The target is an ASCH domain-containing protein.

Target sequence: MTADKETNALPPKTCTIDRLVTVSEDVNKVMEGRKTATRRNGRYADVGEIMILKDKKFIVERVYSQSLGQLTDEHARQEGFETVEEYKNKILSFHPGMPWLPKMRVWVHEFSPVSE

Starting nanobody, numbered sequentially along the chain: EVQLVESGGGVVQPGRSLRLSCAASGFTLRDYVLHWVRQAPGKGLEWIGNIDAGDYKQYNPSLKSLVTISRDDSTNTLYLQMNSLRAEDTAIYYCARDGGDPDDPSPFFFLAYWGKGTLVTVSS

Structure prediction before any mutation:
């Protein structure tokens, strides 16, 4: 058995799943199916955890780290934007002067609605 | 008040090693994500890496074999170990505290608080 080699060495979580999607605009995007991923500066959930938004459940499908330079338009669409440029401009708008460094890494949490 | 003070810079020969320190006051280092960044003369900022509360470390892939980030909780000090230094490693090196907060409107907010930096010059 080589089960040890199949275990990812994921770091401890730095927050909890109830904090993964909190801003009302983002909650609305998730509820409407327009947002299927959230990027954070640390791990907020394990794969298989259930995120509850209002009265709807979402299961975390993937958790991985990625650099900002690895963003594609597909990643931006998961965040509810059409392009990386739109996503980047939104993020930078919150704190003017924040640098956008392509090598800096974020944690990606992908999720999907739980089927009834 | 939040303060970050880098030290340990100076002139070093190529091939040598150097350890930079970042003394923190006004907050407990362990509770935050901490970053090292640098800026070479005439160039933009370059991210080196970070360390989180659980001691997980992430590095710029082009620097990963050359640097190690560590922390000493008893002295509230962050470290950057740099090995096999080259002329292109000449830069001002900064430590920074991440500002990311789940209640912040931004899902991530890098480099919210900065030190003044310490200059490393790699010269023969």
């Amino acid at each position: 058995m080589t089960a040890d080699k199949e275990t990812n060495a994921l770091p401890p979580k730095t927050c909890t799943i109830d904090r993964l999607v909190t801003v009302s605009e983002d909650v609305n995007k998730v509820m409407e199916g327009r947002k299927t991923a959230t990027r954070r500066n640390g791990r907020y959930a394990d794969v298989g955890e259930i995120m509850i938004l209002k009265d709807k459940k979402f299961i975390v499908e993937r958790v991985y780290s990625q650099s900002l330079g690895q963003l594609t338009d597909e990643h931006a669409r998961q965040e509810g934007f059409e392009t990386v440029e739109e996503y980047k401009n939104k993020i930078l708008s919150f704190h003017p002067g924040m640098p956008w460094l392509p090598k800096m890494r974020v944690w990606v949490h992908e999720f999907s609605p739980v089927s009834e | 008040e939040v303060q970050l003070v880098e030290s340990g810079g100076g002139v070093v020969q190529p091939g040598r090693s150097l350890r930079l320190s970042c003394a923190a006051s006004g907050f407990t280092l362990r509770d935050y994500v901490l970053h090292w960044v640098r800026q070479a003369p005439g160039k933009g900022l370059e991210w080196i890496g970070n360390i989180d509360a659980g001691d997980y470390k992430q590095y710029n892939p082009s620097l990963k074999s050359l640097v190690t980030i560590s922390r000493d909780d008893s002295t509230n000090t962050l470290y950057l170990q740099m090995n096999s230094l080259r002329a292109e490693d000449t830069a001002i090196y900064y430590c920074a505290r991440d500002g990311g907060d789940p209640d912040d409107p931004s899902p991530f907010f890098f480099l919210a608080y900065w030190g003044k930096g310490t200059l490393v010059t790699v010269s023969s």

All structures and binding effects described here are computed rather than measured.

## Variant F108Y

The edit F108Y, in the binder's CDR3, is predicted to enhance affinity and is carried forward. The phenylalanine lies among target R39, L68, I91, M98, W100 and V106. With tyrosine the pose shifts: the ring rests against target I91 and F94, the side chain hydrogen bonds to target D26, and binder F109 moves into the vacated pocket. The new polar bond and refilled pocket plausibly outweigh the losses, which include a salt bridge from binder D103 to target R19.

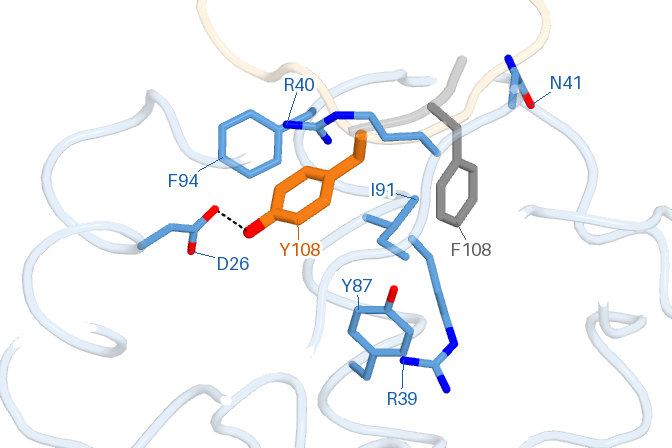
F108Y near target D26, I91 and F94, with the old side chain in gray, the new one in orange and target residues in blue. The close-ups each come from a single predicted structure, whose polar contacts are dashed; only those that persist from model to model count as bonds in the text.

## Variant Y108H

With Y108H, the nanobody is predicted to bind far more weakly than the best design so far. Histidine touches target H95 but gives up the bond to D26 and the contacts with I91 and F94. Its shorter, more polar side chain probably cannot span both the acid and the hydrophobic surface.

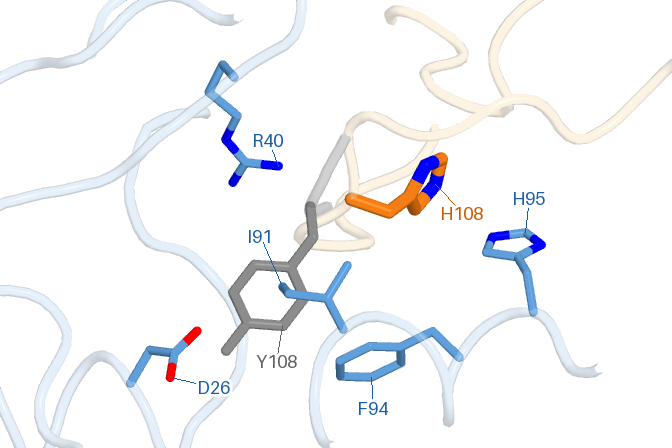
Y108H with target D26, I91, F94 and H95.

## Variant Y56E

In CDR2, Y56E is expected to reduce affinity. The tyrosine lies against target P11 and W107, whereas glutamate retains only P11. Binder Q58 picks up contact with W107, but this apparently does not replace an aromatic face against the target's rings.

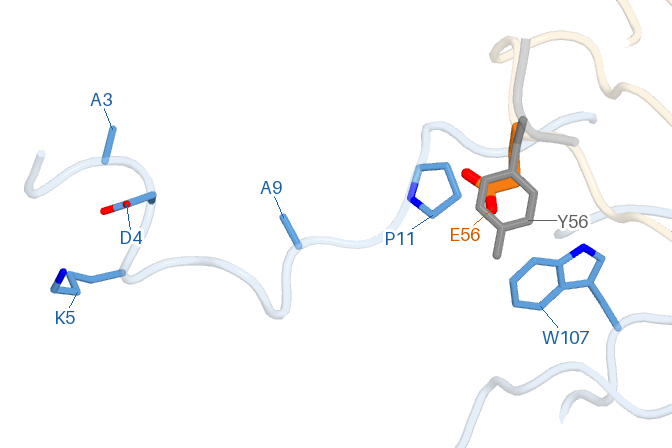
Y56E beside target P11 and W107.

## Variant Q58T

Q58T, also in CDR2, is predicted to be very harmful. Glutamine hydrogen bonds to target S65 and R105, while threonine merely rests against R105. Although threonine is polar too, it is probably too short to make these bonds.

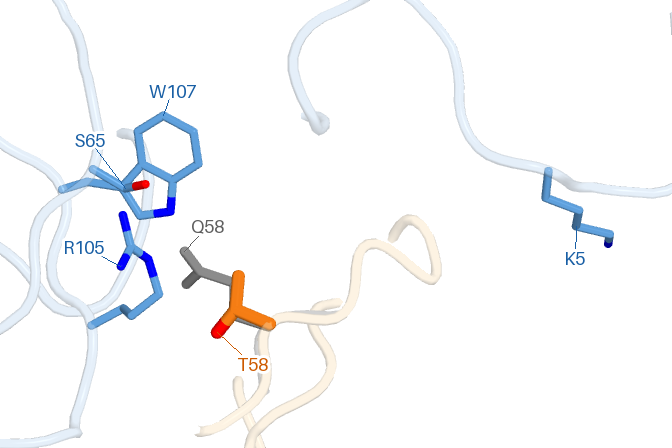
Q58T with target S65, R105 and W107.

## Variant F109N

The CDR3 variant F109N is predicted to bind more weakly. Phenylalanine fills the pocket formed by target R39, L68, I91, M98, W100 and V106. Asparagine instead contacts target H95 in a shifted pose, and binder Y108 loses target F94. A small amide seems a poor match for this largely hydrophobic site.

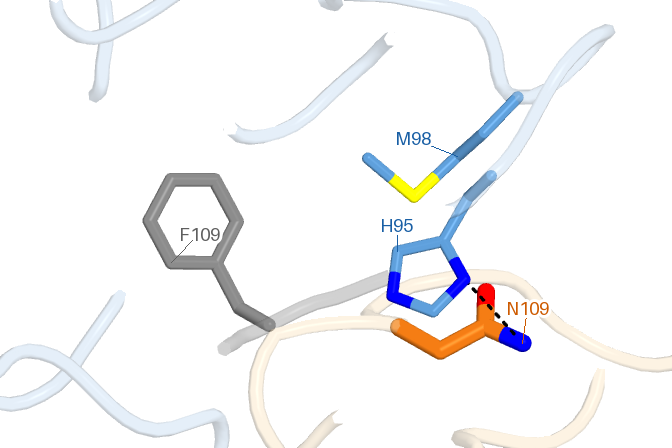
F109N near target H95 and M98, with the old binder laid onto the new pose.

## Variant F109S

F109S is expected to reduce affinity sharply. No reliable pose emerges for this variant, so the serine's contacts cannot be described. Losing the ring that fills the target pocket is a likely cause.

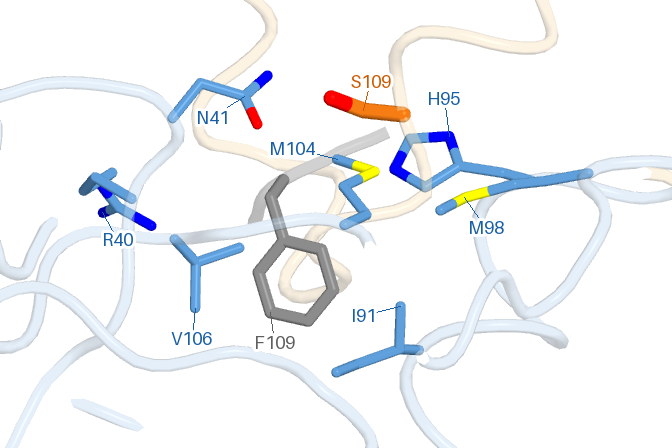
F109S superimposed on the earlier design's pose, near target I91, M98, M104 and V106.

## Variant Q58W

A binder carrying Q58W is predicted to bind much more weakly. Tryptophan stays against target R105 but lacks glutamine's hydrogen bonds. Binder D52 also loses target T14, and binder Y56 loses target W107, suggesting that the bulky ring disturbs its CDR2 neighbours.

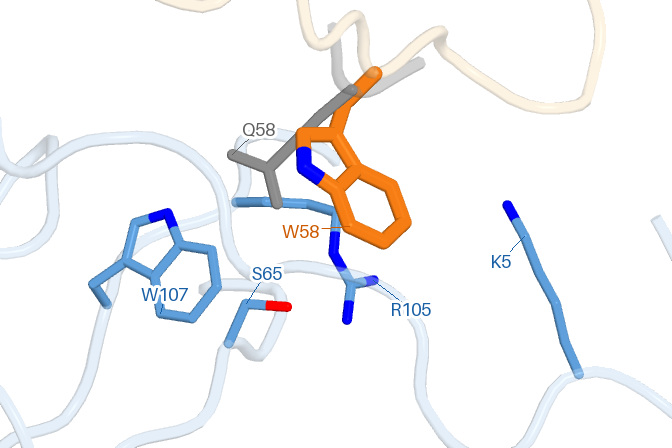
Q58W beside target S65, R105 and W107.

## Variant Q58Y

The edit Q58Y is predicted to be strongly harmful. Tyrosine reaches target A3, R105 and W107, but the hydrogen bonds vanish and binder Y56 parts from W107. Threonine, tryptophan and tyrosine all forfeit glutamine's bonds, which suggests that polar geometry matters more here than added surface.

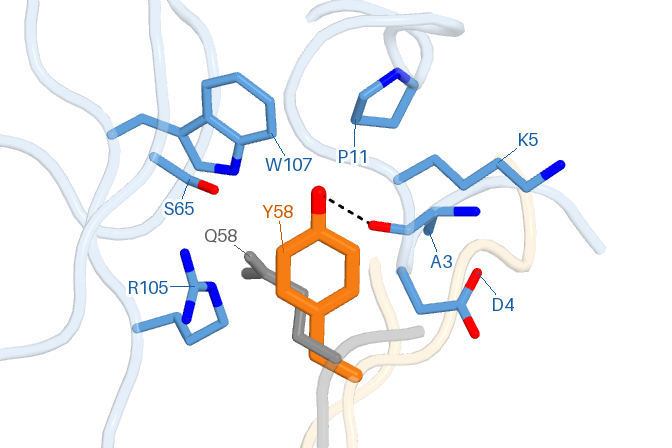
Q58Y among target A3, S65, R105 and W107.

## Variant F109M

For F109M, a large reduction in affinity is expected. Methionine keeps target R39, I91 and V106 and adds Y87, but loses L68, M98 and W100. Hydrophobicity alone appears insufficient, perhaps because a flexible chain fits the pocket less well than a rigid ring.

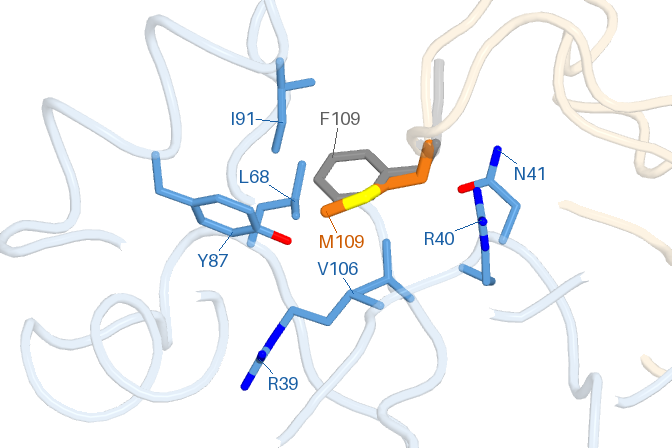
F109M with target R39, L68, Y87, I91 and V106.

## Variant D55I

D55I, in CDR2, is predicted to be harmful. Aspartate only grazes target A3, and isoleucine makes no consistent contact with the target, so the contacts do not explain the result.

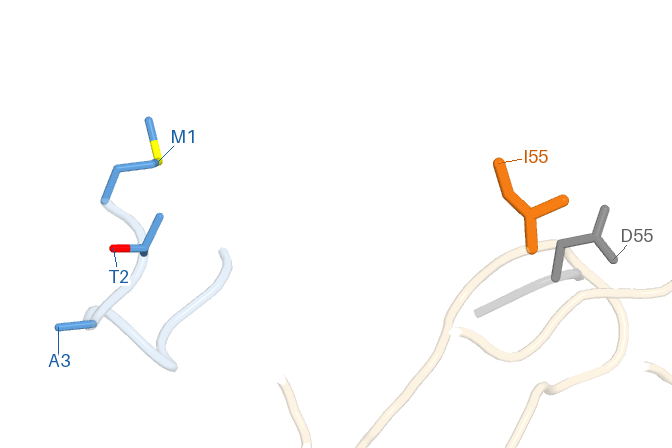
D55I near target M1, T2 and A3.

## Variant F110I

With the CDR3 edit F110I, the binder is predicted to bind more tightly, making F108Y/F110I the best design so far. Phenylalanine contacts target H95 and M98 and bonds through its backbone to N41. Isoleucine loses that bond but keeps both contacts and adds target F94. Its compact, branched shape may suit this patch better, although contacts also change nearby: binder P105 gains target C15, while binder D98 and F109 lose target N41 and M98, respectively.

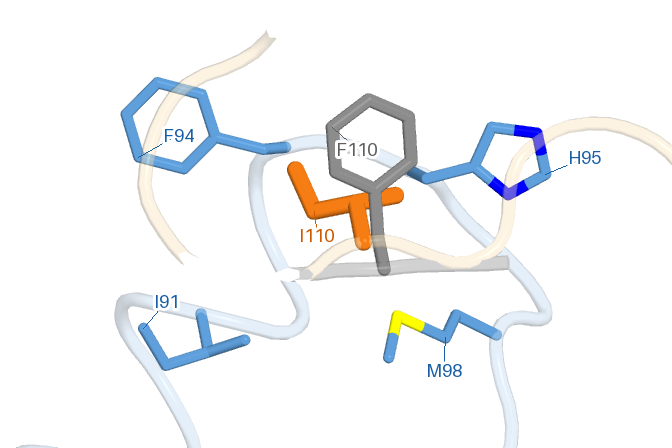
F110I against target F94, H95 and M98.

## Variant L111M

L111M, at the next CDR3 position, is expected to reduce affinity. Leucine contacts target M104; methionine keeps this and adds target L101, while binder D98 gains a hydrogen bond to target N41. These gains leave the outcome unexplained, and show that more contacts need not mean a better prediction.

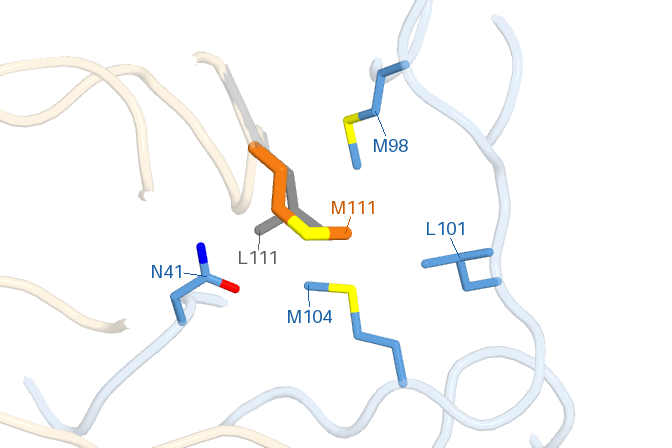
L111M with target L101 and M104.

## Variant Y108H alongside I110

Made on F108Y/F110I, the edit Y108H is predicted to be harmful. Tyrosine's hold on target D26, I91 and F94 gives way to glancing contact with R40 and N41, and nearby CDR3 contacts with target R19 rearrange. Histidine thus loses the same interactions in both backgrounds, supporting their importance.

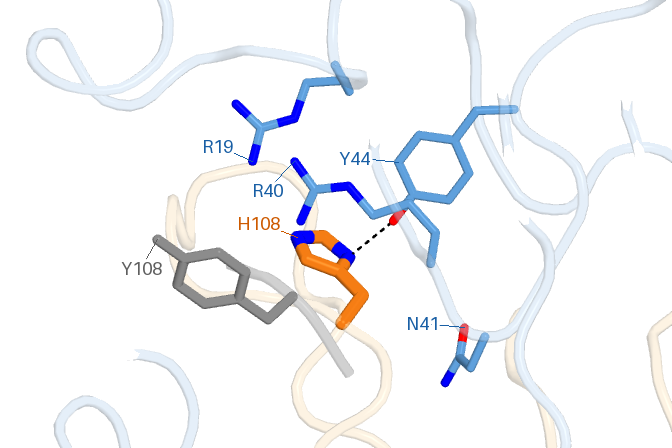
Y108H near target R40 and N41, with the old binder laid onto the new pose.

## Variant Y56F

Y56F is predicted to be harmless but brings no clear gain, so Y56 stays. Both rings contact target P11 and W107. Together with Y56E, this suggests that the ring matters and the hydroxyl is dispensable.

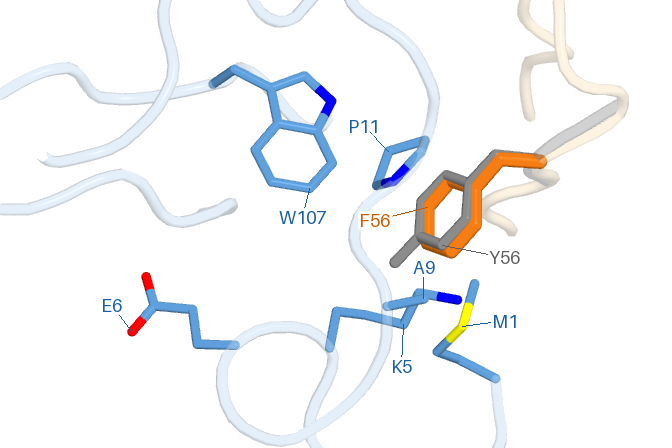
Y56F beside target P11 and W107.

## Variant D52Q

The CDR2 edit D52Q is expected to enhance affinity, and it joins the best design so far. Aspartate only brushes target P11, P12 and T14. Glutamine rests against P11 and hydrogen bonds to target W107 and the backbone of N41, probably because it is longer and can donate as well as accept hydrogen bonds. Elsewhere, binder A53 meets target P12, binder D98 regains N41, and the backbone of binder Y108 bonds to target R40, although binder Q58 loses its bond to target R105.

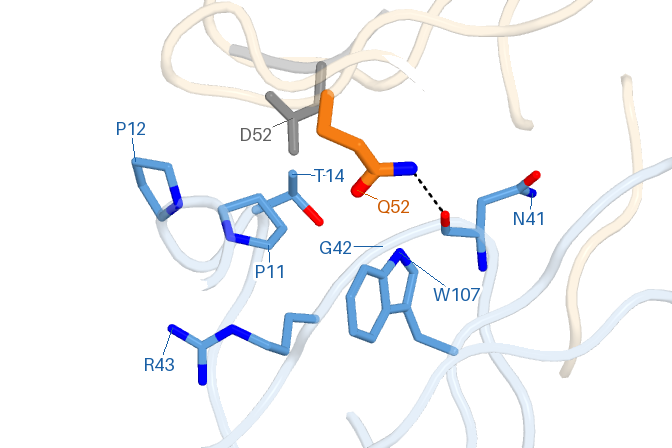
D52Q with target P11, N41 and W107.

## Variant F109P

F109P is expected to leave affinity about unchanged and is not adopted. Phenylalanine here contacts target R39, R40, N41, L68, I91, W100, M104 and V106, of which proline keeps R40, I91 and V106. New hydrogen bonds from binder D98 and the I110 backbone to target N41 may compensate, despite lost backbone bonds to R40. Proline is both nonpolar and rigid, which could explain why it is tolerated where asparagine, serine and methionine are not, though those edits are made on an earlier design.

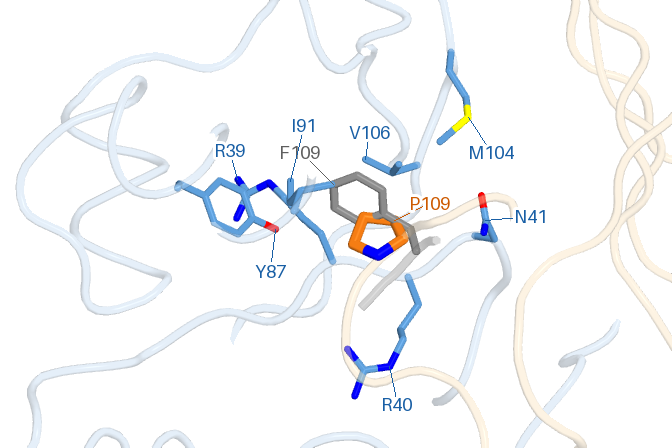
F109P among target R40, I91 and V106.

## Variant D98P

With D98P in CDR3, the nanobody is predicted to bind about as tightly as before, and D98 is retained. Either residue contacts target N41, so the charge seems unnecessary. The bonds from binder Q52 to target N41 and from binder Y108 to target R40 disappear without evident net cost.

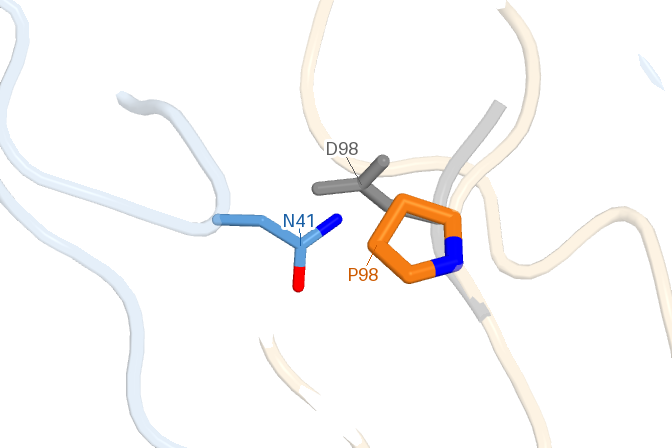
D98P next to target N41.

## Variant P102A

P102A, also in CDR3, is predicted to be neutral and is not carried forward. Proline and alanine both only skim target R19, consistent with a position that contributes little to the interface.

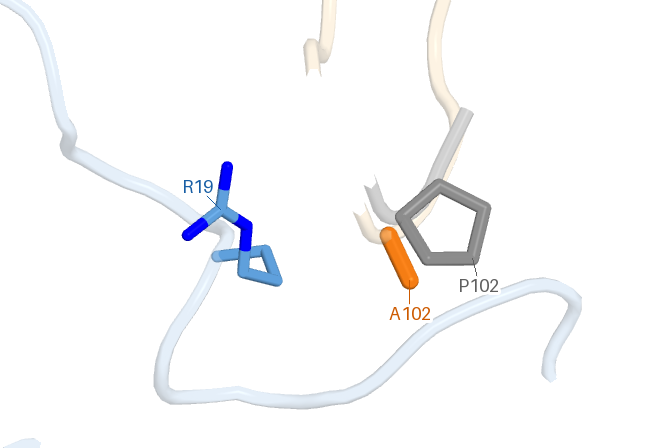
P102A next to target R19.

## The final design and the target's preferences

The best design overall is D52Q/F108Y/F110I, which is predicted to bind far more tightly than the starting nanobody and has a confidently modelled interface.

Final sequence: EVQLVESGGGVVQPGRSLRLSCAASGFTLRDYVLHWVRQAPGKGLEWIGNIQAGDYKQYNPSLKSLVTISRDDSTNTLYLQMNSLRAEDTAIYYCARDGGDPDDPSPYFILAYWGKGTLVTVSS

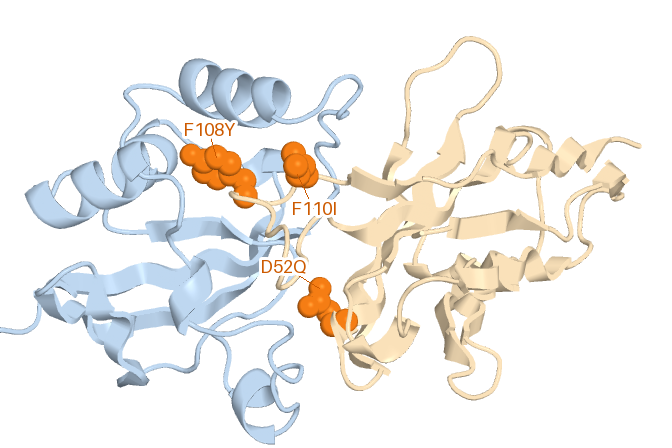
The final complex, with the target in pale blue, the binder in pale orange and the side chains of D52Q/F108Y/F110I as orange spheres.

The predictions favor a CDR3 that covers the target's hydrophobic surface while meeting the polar groups beside it. Tyrosine at binder position 108 links target D26 with I91 and F94. Position 109 suits a rigid nonpolar residue in the pocket around target I91 and V106, either phenylalanine or, in the final background, proline. At 110, isoleucine is preferred to phenylalanine against target F94, H95 and M98, and at 111, leucine is preferred to methionine against target M104.

In CDR2, the predictions favor glutamine at 52 to reach target N41 and W107, an aromatic ring at 56 against target P11 and W107, and glutamine at 58 to bond with target S65. Binder framework residues, including L45 and W47, add contacts along target P99 to R105, but their preferences are untested. Binder positions 98 and 102 tolerate the edits tried. The choices to avoid are histidine at 108, small polar residues or methionine at 109, threonine or large aromatics at 58, glutamate at 56 and isoleucine at 55.